# Shaping a nanobody against a Gemmatimonadota carrier domain-containing protein

The starting design is a nanobody (VHH) modelled against a largely helical face of a carrier domain-containing protein from a Gemmatimonadota bacterium. All structures and binding effects here come from computation, not experiment.

Target sequence: MSDIFEKLIPIFRNVFDDDELIINETTNAEDIDEWDSLAHIRLVISIEKVFELRFTTDEISNLANVGDMAKLIMKKQTSG

Starting nanobody: QVQLVESGGGSVQAGGSLRLSCAASGVSLDDFLVGWFRQAPGKQREFVAAITDDGDRTYYADSVKGRFTITRDNAKNTMYLQMDSLKPEDTAVYYCNAITLDDDGRLRRYWGQGTQVTVSS

A model of the two together, with the target as the first chain:
């Protein structure tokens, strides 16, 4: 879990251009003004590249916060 | 000067079809995630569709799945929204949107001016 968060932090900071951005498991789109639907898709694509995995459209739509993202990443890594 | 210009809007009867275009100038869309949003009077702007920079993945709002198709033609620096089986509830101003990360990792976002789509019963 902490290894996943360590990789997520720079992804979020790069996508949202904020080197001081703080994220935790409850962080969601209401916490970051620039996090609209297209930014969400861009963020997911960056995660797919870093973790070498693919999300389904349903998985993308059902991610409510960073904690859900981390849990889904962990699930996909342990299923392979 | 980056500009996104929508075209192809208009009035159509329910069950009809329209094809929207979004042409970019001042920037190549090759590295952009592009998409469509719409806003009906008195409502919030809502997501409609998006297509990735390489065209490998497409995304659709549930309300338009199976009726709308997003495509891109990078050689023409243009993206398209084919809208079939149109309904009165599709009436809105449609906006194209383009998003990329620049060399510094900063999010760059552009909006078009919008094109009106009106669907009559």
């Amino acid at each position: 879990m902490s290894d996943i968060f360590e990789k997520l932090i720079p992804i979020f900071r790069n996508v949202f251009d904020d080197d001081e951005l703080i994220i935790n498991e409850t962080t969601n789109a209401e916490d970051i003004d620039e996090w609209d639907s297209l930014a969400h898709i861009r963020l997911v694509i960056s995660i797919e590249k870093v973790f070498e995995l693919r999300f389904t459209t349903d998985e993308i739509s059902n991610l409510a916060n960073v904690g859900d993202m981390a849990k889904l990443i962990m699930k996909k890594q342990t299923s392979g | 000067q980056v500009q996104l210009v929508e075209s192809g809007g208009g009035s159509v009867q329910a069950g009809g079809s329209l094809r929207l275009s979004c042409a970019a100038s001042g920037v190549s869309l090759d590295d952009f995630l592009v998409g469509w949003f719409r806003q009906a009077p008195g409502k919030q702007r809502e997501f409609v569709a998006a297509i990735t920079d390489d065209g490998d993945r497409t995304y659709y709002a549930d309300s338009v799945k199976g009726r709308f198709t997003i495509t891109r033609d990078n050689a023409k620096n243009t993206m398209y929204l084919q809208m079939d089986s149109l309904k009165p509830e599709d009436t809105a101003v449609y906006y194209c949107n383009a998003i990329t990360l620049d060399d510094d990792g900063r999010l760059r976002r552009y909006w078009g001016q919008g094109t009106q789509v009106t669907v009559s019963s």

Numbering runs sequentially along each chain, without an antibody scheme. Target residues are always marked as such; the rest belong to the nanobody.

Target L38 sits among L33 of CDR1, framework residues F37 and F47, and N97 and I99 of CDR3. L33, F47 and Y59 cover target I41, while L33, I99 and L101 lean on target R42. Around this mostly hydrophobic center, R57, R106 and R109 form salt bridges with target E48, D17 and D36, respectively, and D56 pairs with target R54. This design is the first running best.

## 1. L33V and A50F

L33 rests against target L38, I41 and R42, while A50 in CDR2 only grazes target L38 and I41. Does the L33V/A50F variant bind more tightly than the running best?

Prediction: No, less tightly, and without a reliable binding pose. Valine may fall short of the hydrophobic patch, or phenylalanine may crowd it.

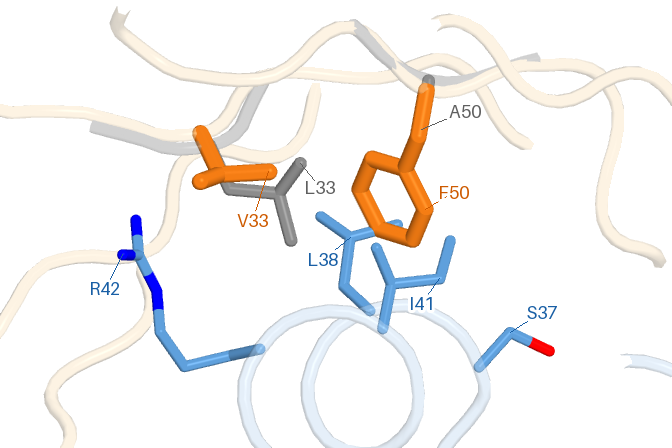
L33V and A50F overlaid on the earlier pose, with old side chains gray, new ones orange, and target S37, L38, I41 and R42 blue. In every panel, a dashed line is a polar contact in that particular model; the description keeps to bonds found in a majority of the models.

## 2. L33E and R57I

L33 lies in the hydrophobic center. R57 in CDR2 pairs with target E48 and hydrogen-bonds to the backbone of target F55, though it sits near the positive target R54. Is the L33E/R57I variant a stronger binder than the running best?

Prediction: No, weaker. Its placement is uncertain. Burying glutamate among nonpolar groups is probably costly, and an isoleucine side chain cannot make arginine's polar contacts.

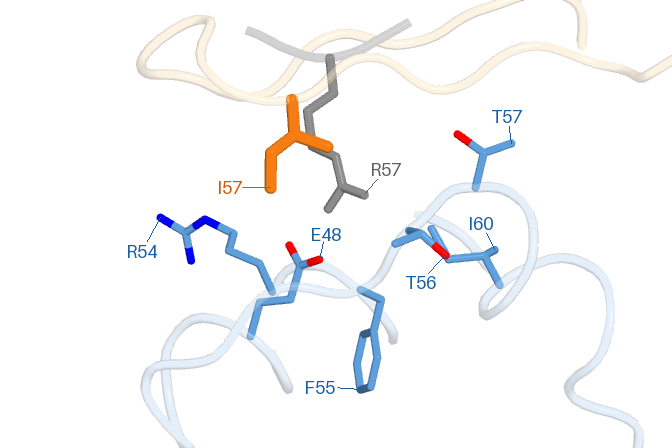
R57I beside target E48, R54, F55 and T57.

## 3. R57Y and R106Y

R57 bridges to target E48, and R106 in CDR3 lies against target D17 and pairs with its charge. Does combining R57Y and R106Y compromise binding?

Prediction: Yes, binding is compromised, and no dependable pose emerges. Neutral tyrosines cannot keep either salt bridge, which may explain the loss.

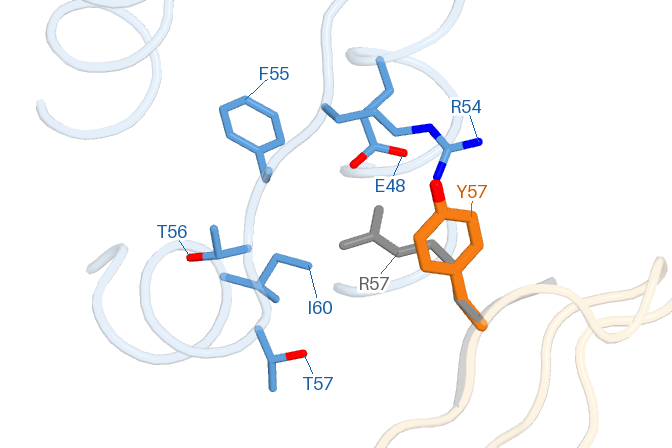
R57Y superimposed on the earlier pose, near target E48, R54 and F55.

## 4. D30S

D30 in CDR1 has no lasting contact with the target. Is the D30S variant a gain or a loss for binding?

Prediction: Seemingly a gain. Serine makes no steady contact either. Elsewhere, Y59 gains contact with target T57 and F47 loses it with target I41, but these shifts do not clearly explain the result. D30S is carried into the running best.

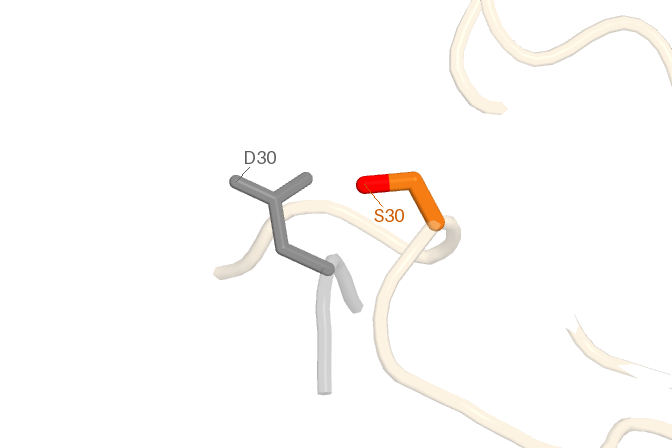
D30S, with no target residue near enough to be drawn.

## 5. G105Y

G105 in CDR3 just brushes target N14 and V15. Does the G105Y variant bind more tightly than the running best?

Prediction: No, less tightly. The tyrosine only skims target N14, and L101 loses its contact with target R42. Glycine may permit a loop shape that the larger residue disturbs.

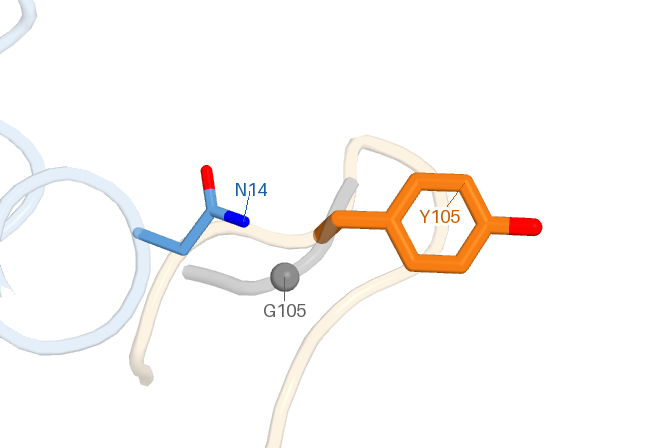
G105Y next to target N14.

## 6. L33F and L101E

L33 contacts target L38, I41 and R42, and L101 in CDR3 also touches that arginine. Is the L33F/L101E variant a stronger binder than the running best?

Prediction: No, far weaker, with no trustworthy pose. The ring may be too bulky for the center. Glutamate could in principle complement target R42, but its own effect cannot be separated out.

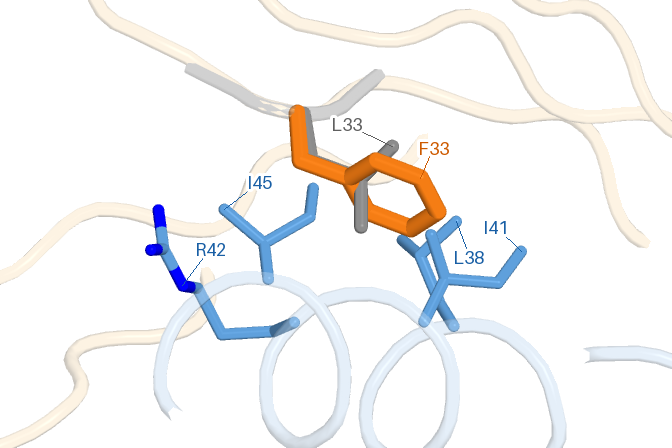
L33F overlaid on the earlier pose, among target L38, I41, R42 and I45.

## 7. L101F and R106L

Within CDR3, L101 leans on target R42 and R106 forms a salt bridge with target D17. Do L101F and R106L together compromise binding?

Prediction: Yes, severely. The variant cannot be placed reliably. Adding a ring and removing a charge may leave the loop too nonpolar for this charged stretch of the target.

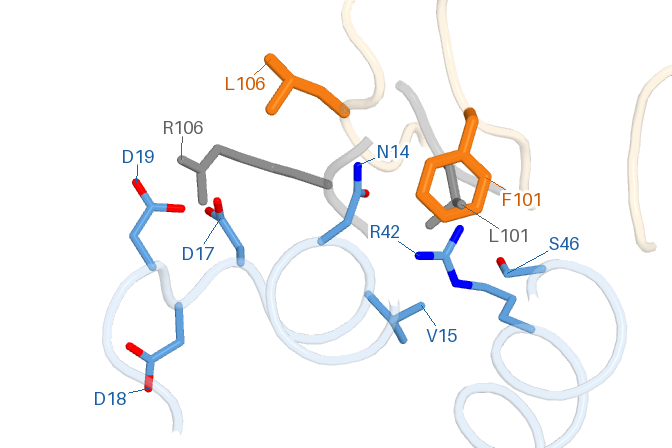
L101F and R106L near target N14, D17, R42 and S46.

## 8. G105Y and R109D

G105 lightly touches target N14 and V15, while R109, further along CDR3, pairs with target D36. Is the G105Y/R109D variant a gain or a loss?

Prediction: Seemingly a large loss, with no settled pose. G105Y alone costs less, so R109D appears to add harm, probably by turning attraction to target D36 into repulsion.

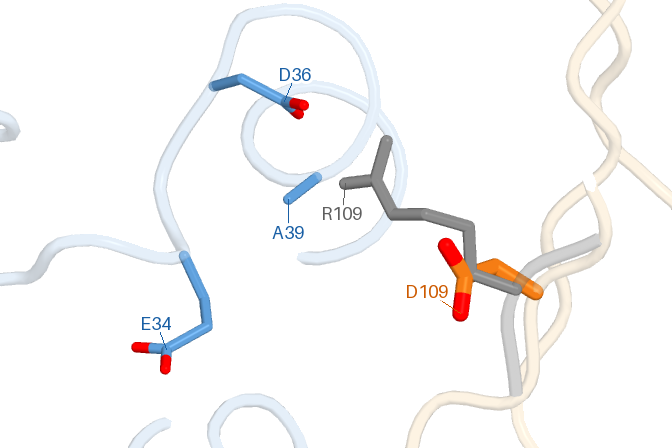
R109D superimposed on the earlier pose, beside target E34, D36 and A39.

## 9. R57D and Y59T

In CDR2, R57 engages target E48, R54 and the F55 backbone, and Y59 covers target I41, T57 and I60. Does the R57D/Y59T variant bind more tightly than the running best?

Prediction: No, much less tightly, and its orientation is unresolved. Aspartate may repel target E48, while threonine is probably too small to cover the isoleucines as the ring does.

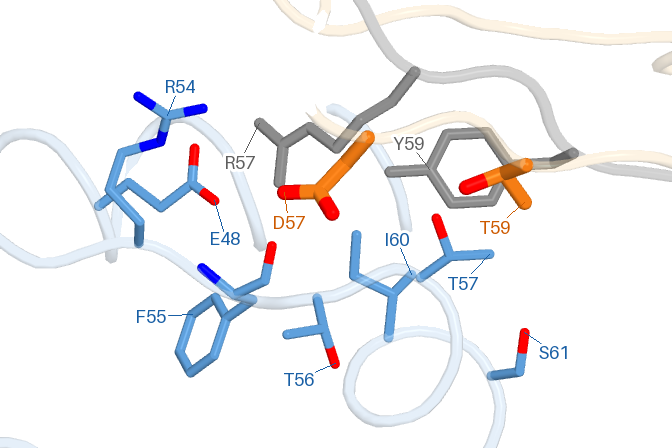
R57D and Y59T near target E48, R54, F55, T57 and I60.

## 10. I99F

I99 in CDR3 nestles against target L38, A39 and R42. Is the I99F variant a stronger binder than the running best?

Prediction: No, far weaker. This mutation alone is enough to leave the model without a reliable pose. Both side chains are hydrophobic, so shape is the likely problem: a broad, rigid ring may not fit where isoleucine does.

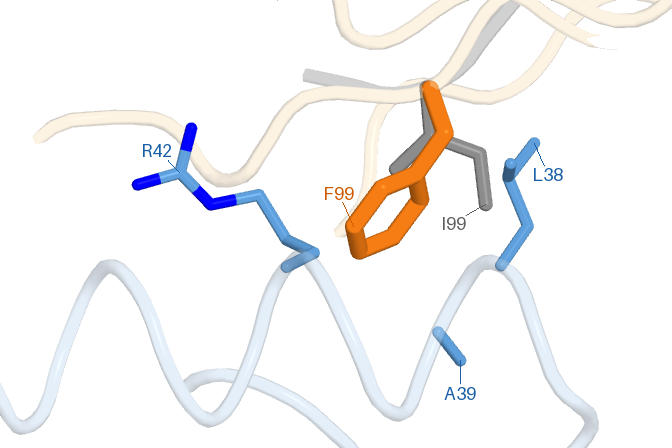
I99F overlaid on the earlier pose, against target L38, A39 and R42.

## 11. D104E and R109D

D104 in CDR3 only grazes target N14, whereas R109 holds a salt bridge with target D36. Does pairing D104E with R109D compromise binding?

Prediction: Yes, heavily, and no convincing pose remains. The charge reversal facing target D36 is the likelier cause, since D104E merely lengthens a peripheral acid, though neither mutation is tested alone.

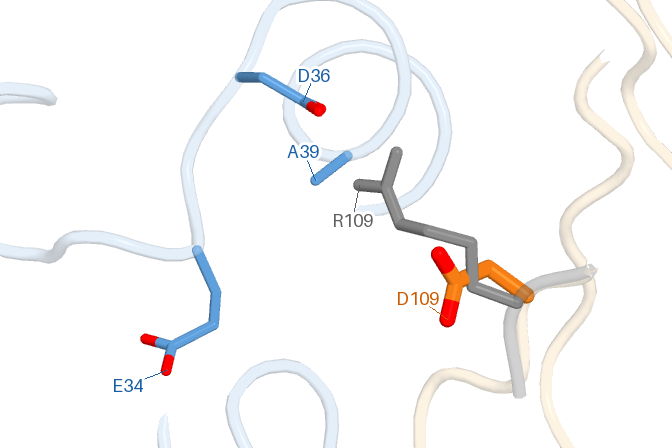
R109D placed on the earlier pose, with target E34, D36 and A39.

## 12. L101D and L107R

Both of these CDR3 leucines lie against target R42, and L107 also touches target V15. Is the L101D/L107R variant a gain or a loss?

Prediction: Seemingly a gain. D101 stays against target R42, forms salt bridges with target R42 and K49, and hydrogen-bonds to target S46 and, through its own backbone, target N14. R107 has no steady contact.

Elsewhere, R108 gains hydrogen bonds to target N14, and T52 meets target I45. R57 loses its bond to the target F55 backbone, Y59 its contact with target T57, and R106 its salt bridge with target D17. A short acid probably suits this basic patch better than leucine, although the gain belongs to the pair. Both mutations join the running best.

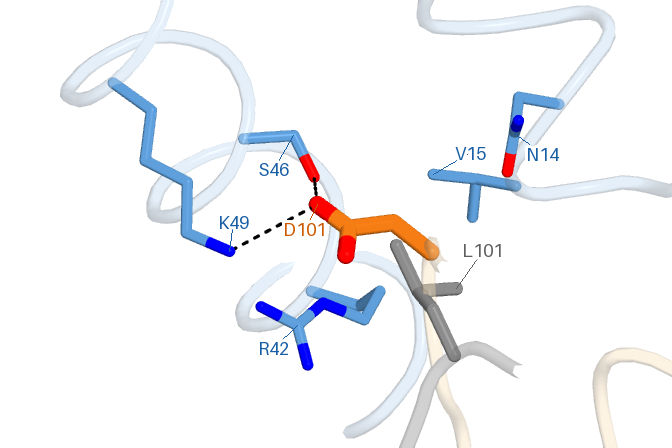
L101D among target N14, V15, R42, S46 and K49.

## 13. I99F and G105Y

I99 sits against target L38, A39 and R42, and its backbone now hydrogen-bonds to that arginine. G105 has no persistent contact. Does the I99F/G105Y variant bind more tightly than the running best?

Prediction: No, much less tightly, with no dependable placement. Each mutation is unfavorable alone in the earlier design, and the altered CDR3 evidently does not accommodate them together.

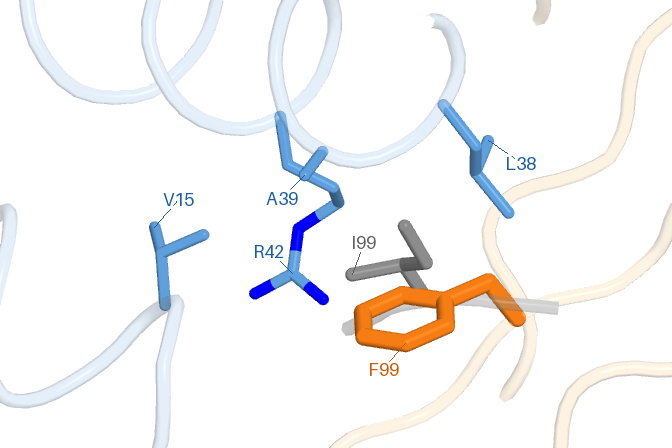
I99F beside target V15, L38, A39 and R42.

## 14. Y59T and R109N

Y59 now touches target I41, while R109 pairs with target D36 and hydrogen-bonds to the backbone of target E34. Is the Y59T/R109N variant a stronger binder than the running best?

Prediction: No, far weaker, and its pose is uncertain. Threonine offers less packing surface, and asparagine lacks arginine's charge and reach, so separate parts of the interface may loosen at once.

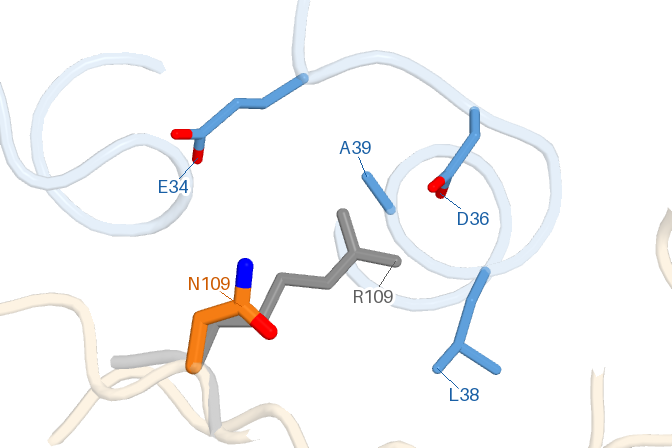
R109N overlaid on the earlier pose, near target E34, D36, L38 and A39.

## 15. T52R and D102N

T52 in CDR2 rests on target I45, and D102 in CDR3 brushes target N14. Do T52R and D102N compromise binding?

Prediction: They don't; they strengthen it. R52 keeps the contact with target I45 and takes over from R57 as the salt-bridge partner of target E48. N102 still only brushes target N14. L33 now reaches target I45 and R57 regains its bond to the target F55 backbone, although the nanobody's D54 ends up near the like charge of target E48.

Arginine plausibly suits this spot because its long stem can lie on the isoleucine while its tip meets the acid, but D102N may also contribute. Both mutations are carried forward.

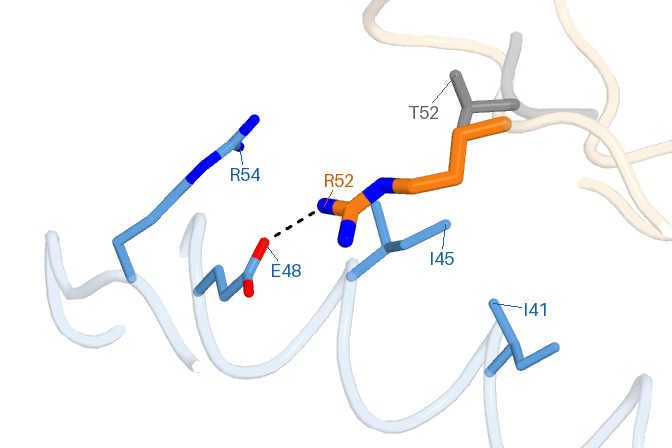
T52R with target I41, I45, E48 and R54.

## 16. D53Y and D101L

D53 in CDR2 and D101 in CDR3 both form salt bridges with target R42, and D101 also engages target K49, S46 and N14. Is the D53Y/D101L variant a gain or a loss?

Prediction: Seemingly a large loss. Y53 finds no steady partner, and L101 trades the polar network for contact with target I45. Among other shifts, R57 regains its bridge to target E48 but loses a hydrogen bond to target T57, and Y59 leaves target I60. Removing both acids from the basic patch is the likely cause.

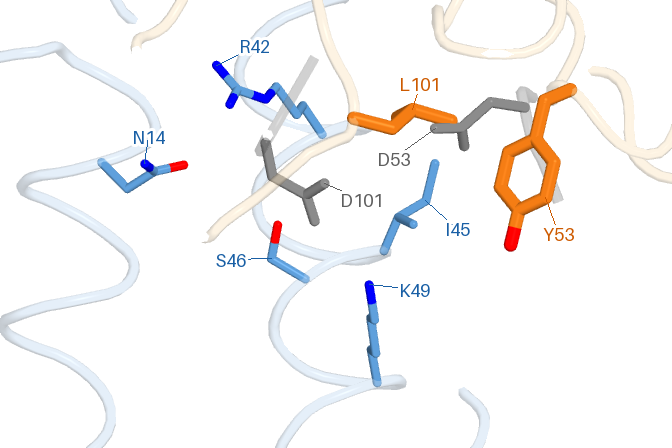
D101L and D53Y near target N14, R42, I45, S46 and K49.

## 17. I99F and D101L

I99 fits against target L38, A39 and R42, while D101 links to target N14, R42, S46 and K49. Does the I99F/D101L variant bind more tightly than the running best?

Prediction: No, much less tightly, and it cannot be positioned with confidence. The ring probably crowds the center, and leucine cannot keep aspartate's salt bridges. Since I99F is so damaging alone, this says little about D101L.

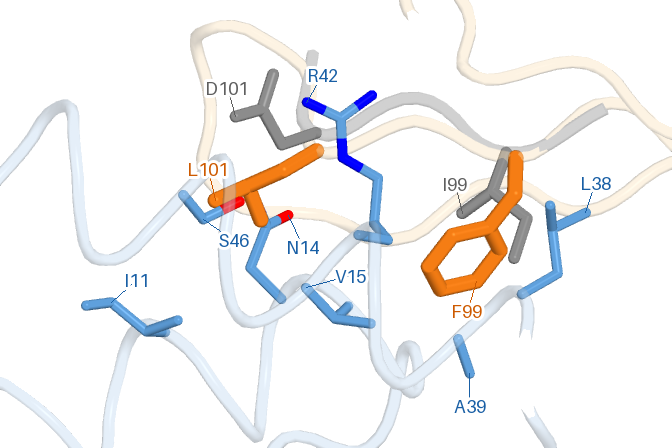
D101L and I99F superimposed on the earlier pose, near target N14, L38, A39, R42 and S46.

## 18. R52V

R52 lies along target I45 and pairs with target E48. Is the R52V variant a stronger binder than the running best?

Prediction: No, weaker. Valine still touches target I45 but cannot form the salt bridge. R57 returns to target E48 and leans on target R54, giving up the target F55 backbone, and L33 loses target I45. D54 no longer sits close to target E48, but that does not make up the difference. This single mutation suggests that arginine offers more than packing here, perhaps partly by freeing R57.

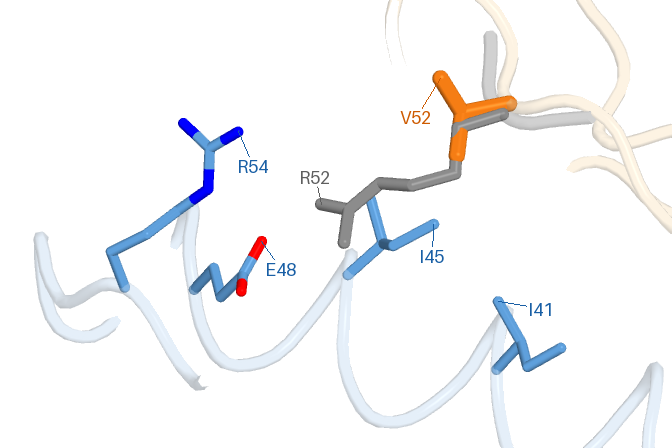
R52V beside target I41, I45, E48 and R54.

## 19. Y59L and I99F

Y59 covers target I41 and I60, and I99 contacts target L38, A39 and R42. Does combining Y59L with I99F compromise binding?

Prediction: Yes, severely, leaving no credible pose. Crowding by F99 could account for the whole loss, so whether leucine can stand in for Y59 remains open.

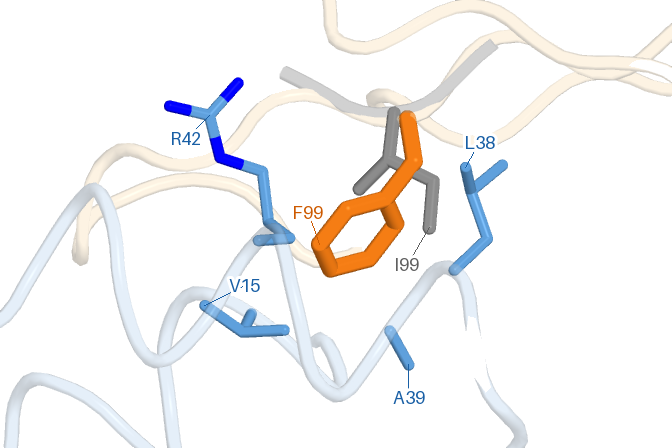
I99F placed on the earlier pose, with target V15, L38, A39 and R42.

## The resulting design

The overall best is variant 15, carrying D30S, T52R, L101D, D102N and L107R. It is predicted to bind far better than the starting design, and its interface is modelled with confidence.

Final nanobody: QVQLVESGGGSVQAGGSLRLSCAASGVSLSDFLVGWFRQAPGKQREFVAAIRDDGDRTYYADSVKGRFTITRDNAKNTMYLQMDSLKPEDTAVYYCNAITDNDDGRRRRYWGQGTQVTVSS

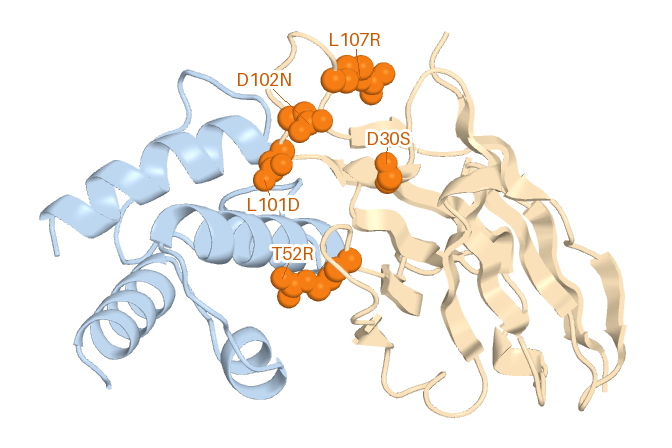
The whole final complex, with the target pale blue, the nanobody pale orange and side chains that differ from the start as orange spheres.

## What does this target want from a binder?

The predictions favor a closely fitted hydrophobic center around target L38 and I41. Medium-sized aliphatic side chains, L33 and I99, carry it with support from F37 and N97, while the aromatic Y59 spans target I41 and I60.

Around that center, they favor complementary charges: aspartates at 53 and 101 for target R42, the latter also reaching target K49 and S46, and arginines at 52 and 109 for target E48 and D36. R57 and R108 add hydrogen bonds to the target F55 backbone and target N14, respectively. Serine at 30 is also favored, for no clear structural reason.

The clearest things to avoid, according to the predictions, are phenylalanine at 99, tyrosine at 105, valine in place of R52 and aspartate at 109. Replacing L33, R57 or Y59 also fares badly every time, though always alongside another mutation, so those positions call for caution rather than a firm rule.